Changing a minibinder against molybdopterin synthase

The target is the molybdopterin synthase catalytic subunit from Sphingobium.

Target sequence: MRVTAEDFEPGTELGQLEALPGGAVASFTGLVRDDGGLEALHLEQYPGMTQRQLEAVVAQAADRWPLLGITVIHRHGTLPVGARIVFVGTASSHRVAALESCAFLIDWLKVSAPFWKRAIRADGTGEWVDAHQADDARAAAWRPD

Starting binder: MELRTYSFILDGQEFTLIYDAETGNVLRVLPEVEDLEIVDQHPTETGRLAAPIEYRFRGKLIRAYVLYERDADGNYEAVAVKAFVV

Here is the predicted structure of the unmutated complex.
Amino acid sequence: MRVTAEDFEPGTELGQLEALPGGAVASFTGLVRDDGGLEALHLEQYPGMTQRQLEAVVAQAADRWPLLGITVIHRHGTLPVGARIVFVGTASSHRVAALESCAFLIDWLKVSAPFWKRAIRADGTGEWVDAHQADDARAAAWRPD
Amino acid sequence: MELRTYSFILDGQEFTLIYDAETGNVLRVLPEVEDLEIVDQHPTETGRLAAPIEYRFRGKLIRAYVLYERDADGNYEAVAVKAFVV
Repeated sequence: MRVTAEDFEPGTELGQLEALPGGAVASFTGLVRDDGGLEALHLEQYPGMTQRQLEAVVAQAADRWPLLGITVIHRHGTLPVGARIVFVGTASSHRVAALESCAFLIDWLKVSAPFWKRAIRADGTGEWVDAHQADDARAAAWRPD
Repeated sequence: MELRTYSFILDGQEFTLIYDAETGNVLRVLPEVEDLEIVDQHPTETGRLAAPIEYRFRGKLIRAYVLYERDADGNYEAVAVKAFVV
């Protein structure tokens, strides 16, 4: 898993997971959406801490589900509309484990990962974007309490 | 000491941070919270400051990551907070 400024190829990452002998693979690719006038999305990360927290949540997923492979890639920096932001992929011998662990990781990344988002408009103005309430409820459903 | 505020909403509850603009240290959270703890601050690659805090409100442990920019006088201005129930 990695936090990086560099782009990635979801097909390559997915192929590596498919090579594992489990039979079930789940994945998600997040892209910068055009929501009417957006030129780019800036993703600020907490150096060191973001990577550490990602490592911890990947370890939690591996402990909670019988997984054969886990791939998480999250970009940072200024990303134009249509650019890839994030890939999550999970492999298991159990369909439910692959699907649930993938959703768990995605929900954690949206809610709890130390990333801040700034929407950049074509006129050069920008604003920081707040987290969505629905994402918070989904992430809360995974907590053991 | 120059005190500044930043407000955000978590689960329908508004919180207001009161912080020291010279250091980025959050000194108080309103409405009154318990166990406010400042975690290690770290500069970001873009020259901003990341400042995590934790506190307890109505029994829930809340973690918040505050992002600061420097203003023209070199003081911190809070520009974003990412917060969630742990």

Every structure and binding outcome here is predicted by computation, and none is measured.

Mutant 1. The binder takes Thr44 to Ser and Ala80 to Val. Thr44 hydrogen-bonds to target Glu44 and touches Pro47, while Ala80 lies against target Trp116 and Trp128. Predicted effect on affinity: strongly detrimental. No reliable complex emerges. Valine may crowd the tryptophans, or threonine's methyl group may be missed. The starting design remains the running best, on which each mutant is built.

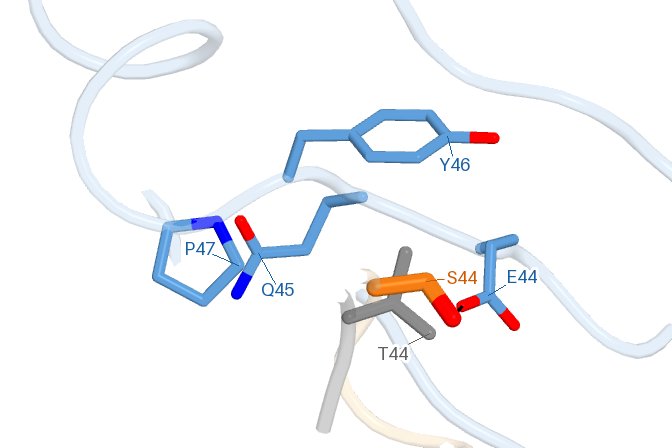
Binder Thr44 to Ser near target Glu44, Gln45, Tyr46 and Pro47, with the old side chain gray, the new one orange and target residues blue. Here and below, any dashes link polar atoms that lie close in one sampled model; the discussion ignores those that don't recur across predictions.

Mutant 2. The binder changes are Ala50 to Ile and Phe84 to Tyr. Ala50 rests on target Tyr46 and Trp116, and Phe84 on target Val111 and Ser112. Predicted outcome: loss of affinity. Isoleucine keeps both partners, but tyrosine loses the valine, so reduced hydrophobic contact may contribute.

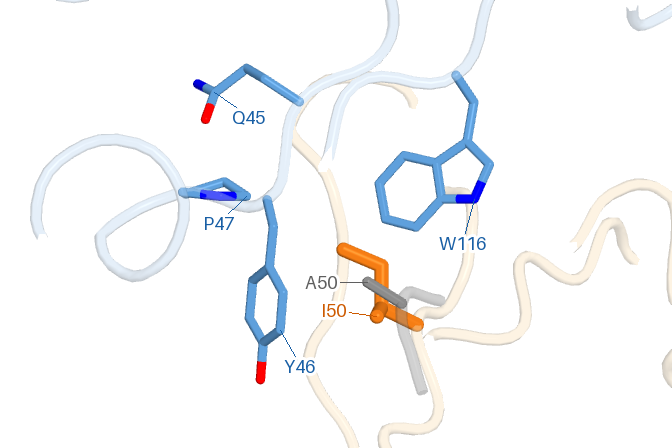
Binder Ala50 to Ile beside target Tyr46 and Trp116.

Mutant 3. Binder Arg48 to Phe comes with Val85 to Ala. Arg48 forms a salt bridge with target Glu44 and leans on Trp128, close to the target's positive Arg118. Val85 contacts target Arg143. Binding is predicted to be impaired. Phenylalanine touches the glutamate and tryptophan but cannot pair charges, and alanine makes no lasting contact. Either loss could matter.

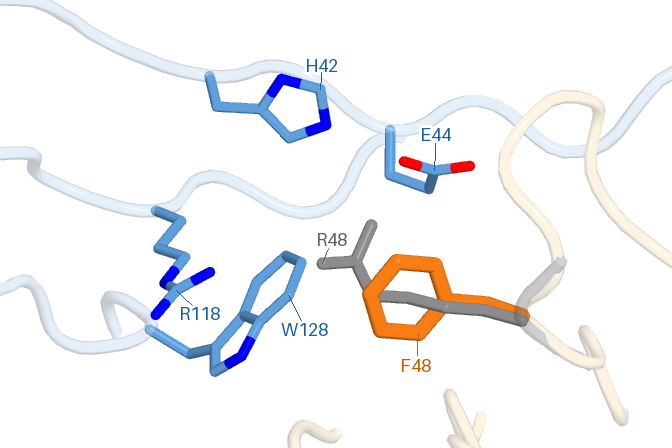
Binder Arg48 to Phe among target Glu44, Arg118 and Trp128.

Mutant 4. Binder Thr44 to Val and Arg48 to Gln alter two polar partners of target Glu44. Expected effect on affinity: severely detrimental. The binder cannot be placed with confidence. Valine lacks the hydroxyl and glutamine the charge, which probably leaves the glutamate poorly satisfied.

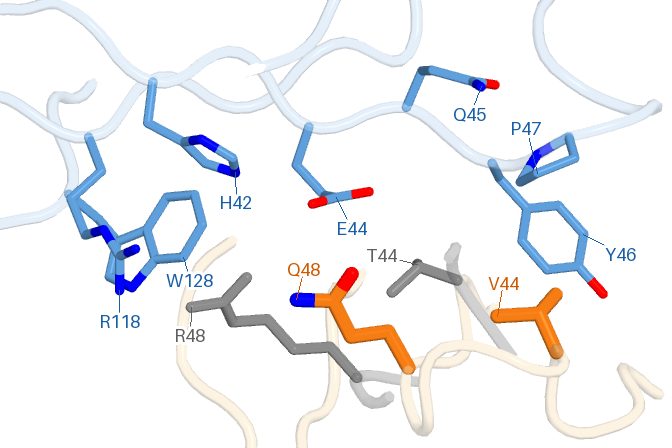
Binder Thr44 to Val and Arg48 to Gln with target Glu44, Pro47 and Trp128.

Mutant 5. Binder Arg48 to Tyr replaces the charge partner of target Glu44, and Phe84 to Gln replaces the ring on target Val111 and Ser112. The computed outcome is a loss of affinity. Tyrosine lies against target Glu44 and Trp128 without a salt bridge, and glutamine keeps only the serine. A new bridge from binder Asp11 to target Arg143 apparently cannot compensate.

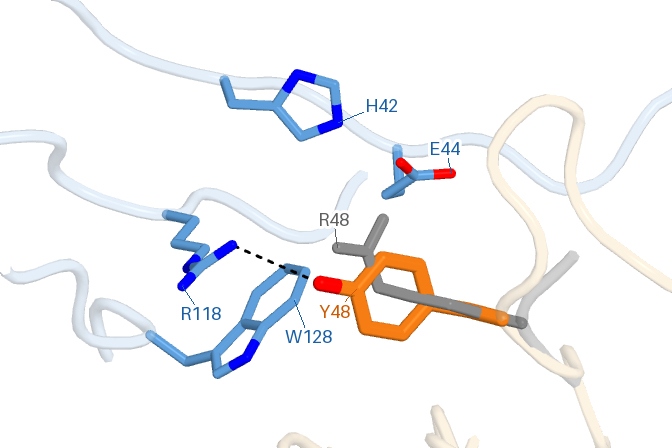
Binder Arg48 to Tyr near target Glu44, Arg118 and Trp128.

Mutant 6. The binder takes Glu45 to Ser and Phe84 to Arg. Glu45 hydrogen-bonds from a loop to target Gln45 and His76, while Phe84 covers target Val111 and Ser112. Modelled binding is impaired. Serine loses both bonds, perhaps for lack of reach. Arginine gains one to target Gln53 but, like tyrosine and glutamine before it, leaves the valine.

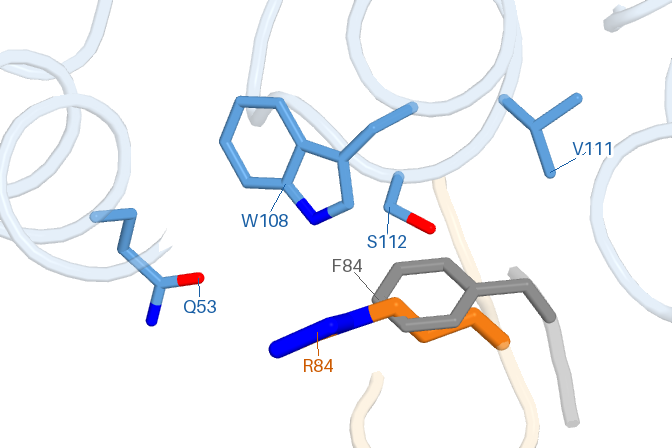
Binder Phe84 to Arg with target Gln53, Val111 and Ser112.

Mutant 7. Binder Gly12 to His and Val66 to Ser affect residues that only graze target Gln133 and Trp116, respectively. Effect on affinity: essentially none expected. The new contacts are just as faint, suggesting that these side chains contribute little to the interface. Neither change is kept.

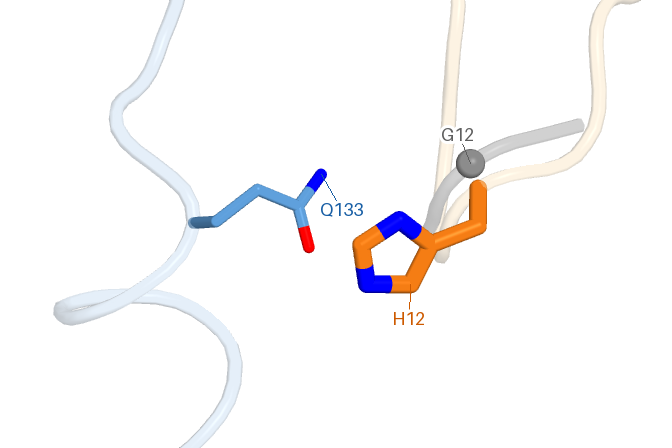
Binder Gly12 to His near target Gln133.

Mutant 8. Binder His42 to Met joins Arg48 to Tyr. The histidine sits on target Tyr46, and the arginine pairs with target Glu44. Predicted outcome: lower affinity. Methionine reaches target Pro47 as well as Tyr46, but the salt bridge is gone again. That shared loss is a likely liability in each mutant with an aromatic ring at binder position 48.

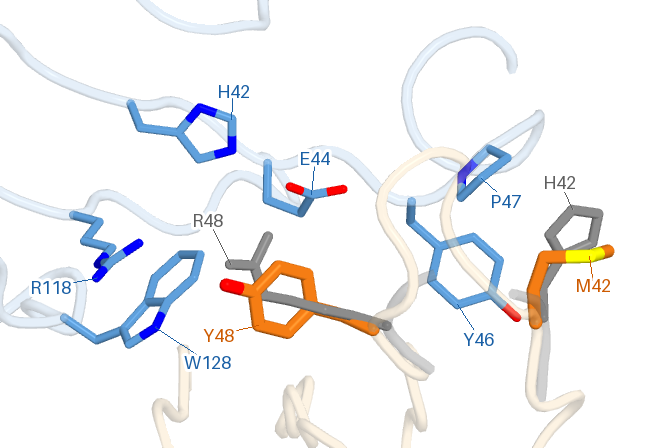
Binder His42 to Met and Arg48 to Tyr with target Glu44, Tyr46, Pro47 and Trp128.

Mutant 9. The binder changes are Asp40 to Val and Tyr65 to Phe. Asp40 has a backbone hydrogen bond to target Tyr46. Tyr65 has one to target Trp116 and lies against that residue and Pro114. Binding is expected to be impaired. Both backbone bonds survive and phenylalanine adds target Tyr46, so local contacts offer no explanation. Farther off, binder Val85 loses its bond to target Arg143.

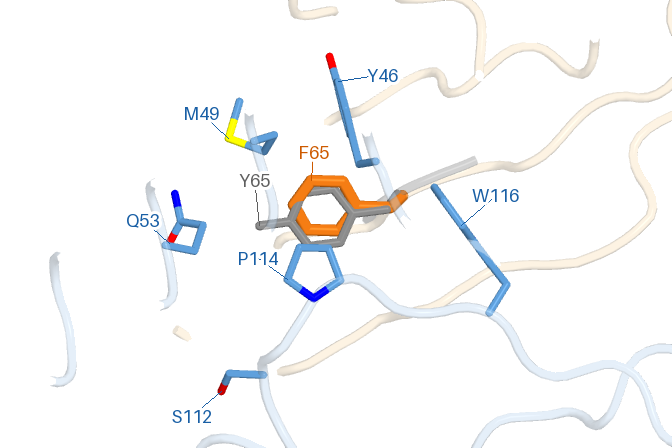
Binder Tyr65 to Phe among target Tyr46, Pro114 and Trp116.

Mutant 10. Val85 to Ala and Val86 to Gly trim the binder's tail, where the first valine touches and hydrogen-bonds to target Arg143 and the second brushes it. Predicted effect on affinity: detrimental. Neither replacement holds on to the target, and binder Lys82 loses contacts with target Val111 and Ala113. The valines may help keep this strand in place.

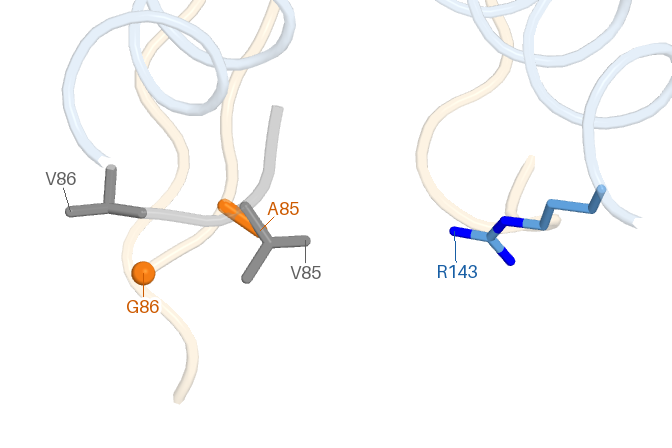
Binder Val85 to Ala and Val86 to Gly near target Arg143.

Mutant 11. Binder Ala80 to Ser comes with Phe84 to Val. Ala80 faces target Trp116 and Trp128, and Phe84 faces target Val111 and Ser112. Predicted outcome: a large loss of affinity. With no dependable structure, the cause is uncertain. A hydroxyl may be costly to bury against tryptophans, and valine offers less surface than phenylalanine.

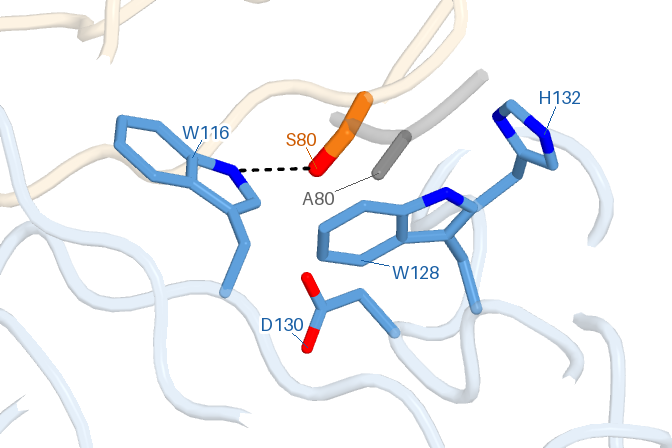
Binder Ala80 to Ser beside target Trp116 and Trp128.

Mutant 12. The binder takes Asp11 to Arg and His42 to Gly. Asp11 sits in a loop near the similarly negative target Asp136, and the histidine rests on target Tyr46. Binding is predicted to improve, and this mutant becomes the running best. The binder shifts, with Arg11 skimming target Ala140 and Gly42 making a backbone hydrogen bond to target Tyr46. Binder Glu45 and target Gln45 also bond backbone to backbone. Relieved repulsion, a closer approach of the strand, or both could explain the gain.

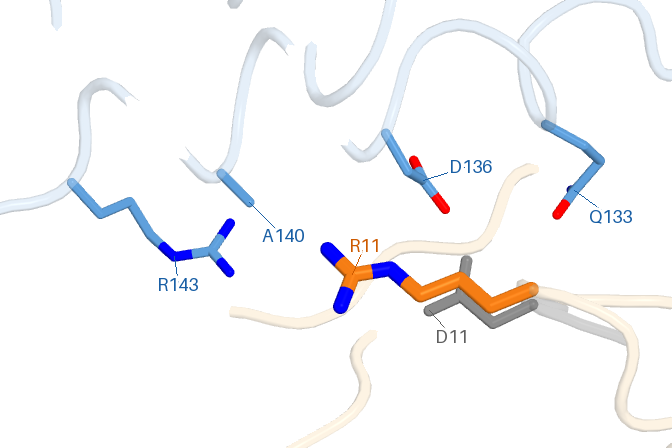
Binder Asp11 to Arg with target Asp136, Ala140 and Arg143.

Mutant 13. Binder Ile9 to Leu and Leu67 to Ile exchange isomers. Ile9 lightly meets target Asp130 and Gln133, while Leu67 contacts target Glu44, Trp116 and Trp128. Computed effect on affinity: strongly detrimental. Leu9 picks up target His132, but Ile67 loses target Trp128. Leucine, which branches farther from the backbone, may be better shaped to span both tryptophans.

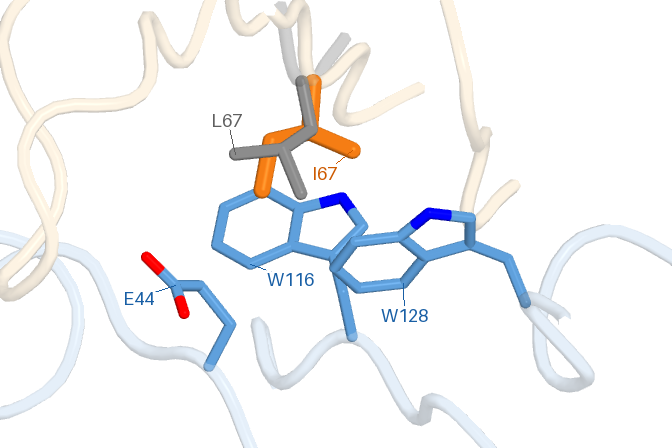
Binder Leu67 to Ile among target Glu44, Trp116 and Trp128.

Mutant 14. The binder changes are Asp40 to Leu and Tyr65 to Ile. Asp40 now both touches and hydrogen-bonds to target Tyr46, and Tyr65 covers target Met49, Pro114 and Trp116. The expected outcome is a steep loss of affinity. No trustworthy arrangement is found. Removing a polar group, a broad ring, or both may be responsible.

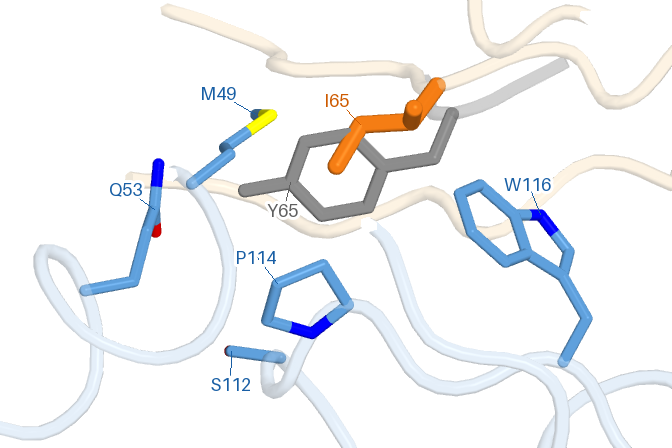
Binder Tyr65 to Ile near target Met49, Pro114 and Trp116.

Mutant 15. Binder Pro52 to Ala joins Lys60 to Arg. Pro52 lies in a strand against target Tyr46 and Met49, while Lys60 has no regular partner on the target. Predicted binding is greatly improved, and both changes enter the running best. Ala52 makes a backbone hydrogen bond to target Tyr46, and binder Asp40 regains one, although binder Gly42 loses its own. Arg60 only grazes target Arg143. Alanine supplies the backbone NH that proline lacks, a plausible cause, though the two changes are not tested separately.

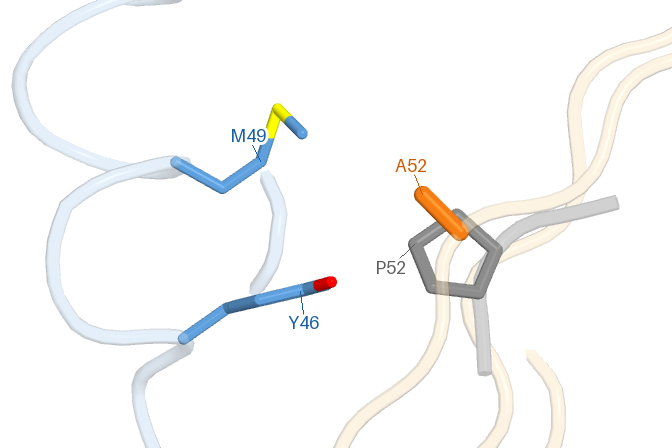
Binder Pro52 to Ala beside target Tyr46 and Met49.

Mutant 16. The binder takes Asp40 to Gln and Tyr65 to Arg. Asp40 now bonds twice to target Tyr46, touches Met49 and forms a salt bridge with target Arg52. Tyr65 spans target Tyr46, Met49, Pro114 and Trp116. Predicted effect on affinity: severely detrimental. Glutamine merely touches target Tyr46, which binder Ala52 and Arg65 do not reach. Arginine's new hydrogen bonds to target Gln53 and Ser112 seem a poor trade for that network.

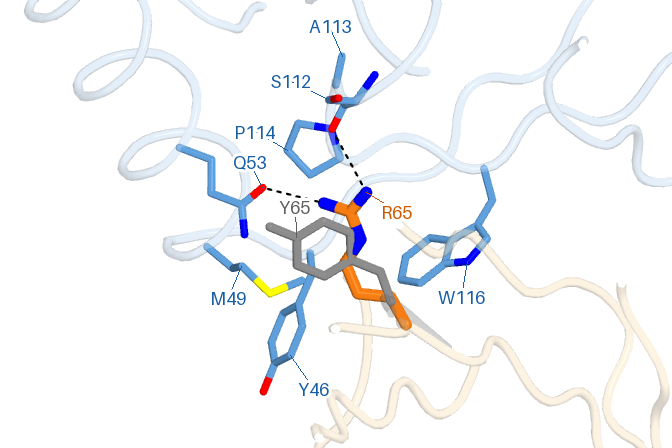
Binder Tyr65 to Arg with target Tyr46, Gln53, Ser112 and Trp116.

Mutant 17. Binder Arg48 to Met replaces the charge paired with target Glu44, and Ala50 to Leu enlarges the side chain on target Tyr46 and Trp116. Modelled outcome: a large loss of affinity. Methionine keeps only target Trp128. Leucine adds target Met49, but binder Asp40 and Ala52 lose their backbone bonds to target Tyr46. Its bulk may wedge the surfaces apart, compounding the missing salt bridge.

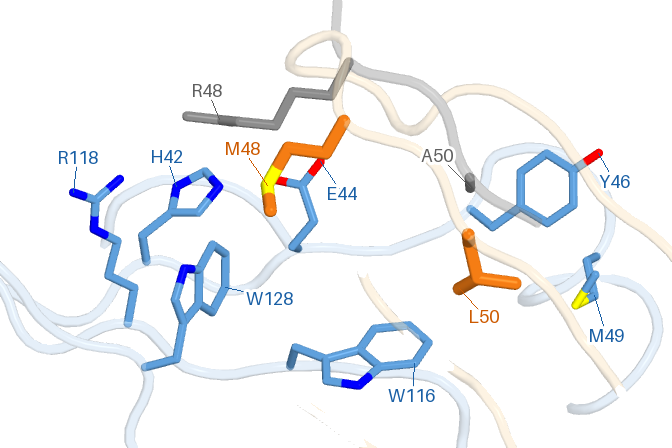
Binder Arg48 to Met and Ala50 to Leu with target Glu44, Tyr46, Trp116 and Trp128.

Mutant 18. Binder Leu67 to Ala comes with Glu69 to Leu. Leu67 nestles against target Glu44, Trp116 and Trp128, whereas Glu69 hardly reaches the last of these. Binding is predicted to be badly impaired. The complex is too uncertain to interpret, but alanine probably leaves a cavity that a leucine at the rim cannot fill.

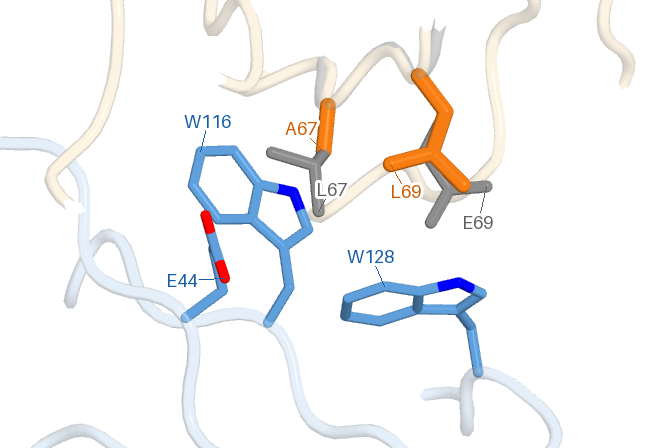
Binder Leu67 to Ala and Glu69 to Leu, overlaid on the earlier design's pose, with target Glu44, Trp116 and Trp128.

Mutant 19. The binder changes are Glu45 to Asp and Tyr65 to Phe. Glu45 hydrogen-bonds to target Gln45, and Tyr65 covers target Tyr46, Met49, Pro114 and Trp116. Expected effect on affinity: strongly detrimental. Aspartate bonds to target Gln45 and His76 but lies near the negative target Glu44. Phenylalanine lacks the contact with target Tyr46, and binder Asp40 loses its backbone bond there. Repulsion or a looser hold on that tyrosine may outweigh the new contacts.

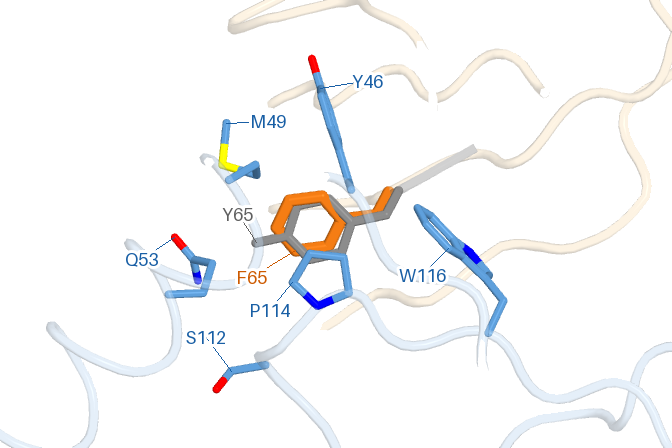
Binder Tyr65 to Phe among target Tyr46, Met49, Gln53 and Trp116.

The best design overall is mutant 15, which carries Asp11 to Arg, His42 to Gly, Pro52 to Ala and Lys60 to Arg. It is predicted to bind far better than the starting design, through a confidently modelled interface.

Final binder: MELRTYSFILRGQEFTLIYDAETGNVLRVLPEVEDLEIVDQGPTETGRLAAAIEYRFRGRLIRAYVLYERDADGNYEAVAVKAFVV

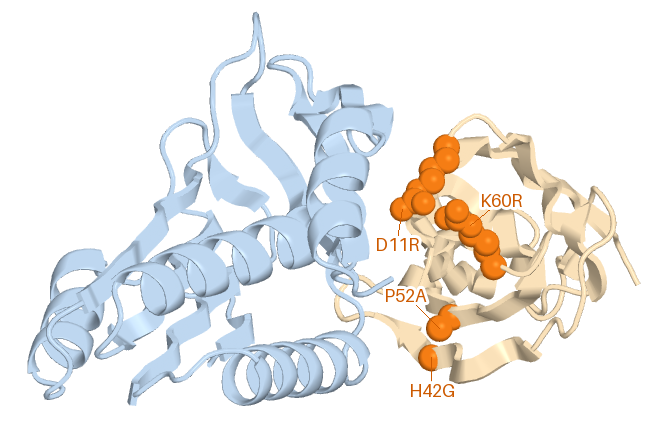
The final complex, with the target pale blue, the binder pale orange and side chains that differ from the start as orange spheres.

The predictions favor a binder whose strands come close to target Tyr46. In the best design, binder Asp40, Gln41 and Ala52 make backbone hydrogen bonds to it, and the aspartate also pairs with target Arg52. Small residues appear to suit binder positions 42, 50 and 52, and both mutants with extra bulk at position 50 fare worse.

Target Glu44 is best served by the charge of binder Arg48 and the hydroxyls of binder Thr44 and Thr46, with binder Glu45 bonding to neighboring target Gln45. On the hydrophobic surface, the predictions favor binder Leu67 and Ala80 against target Trp116 and Trp128, binder Tyr65 across target Tyr46, Met49, Pro114 and Trp116, and binder Phe84 on target Val111. Binder Lys82 bonds to the target backbone nearby but is never varied.

The modelled results argue against removing the charge at binder position 48, reshaping the side chains that face the tryptophans, replacing the rings at positions 65 and 84, or trimming the tail valines. Even conservative substitutions accompany large predicted losses. Because every mutant carries two changes, these preferences for individual positions remain inferences.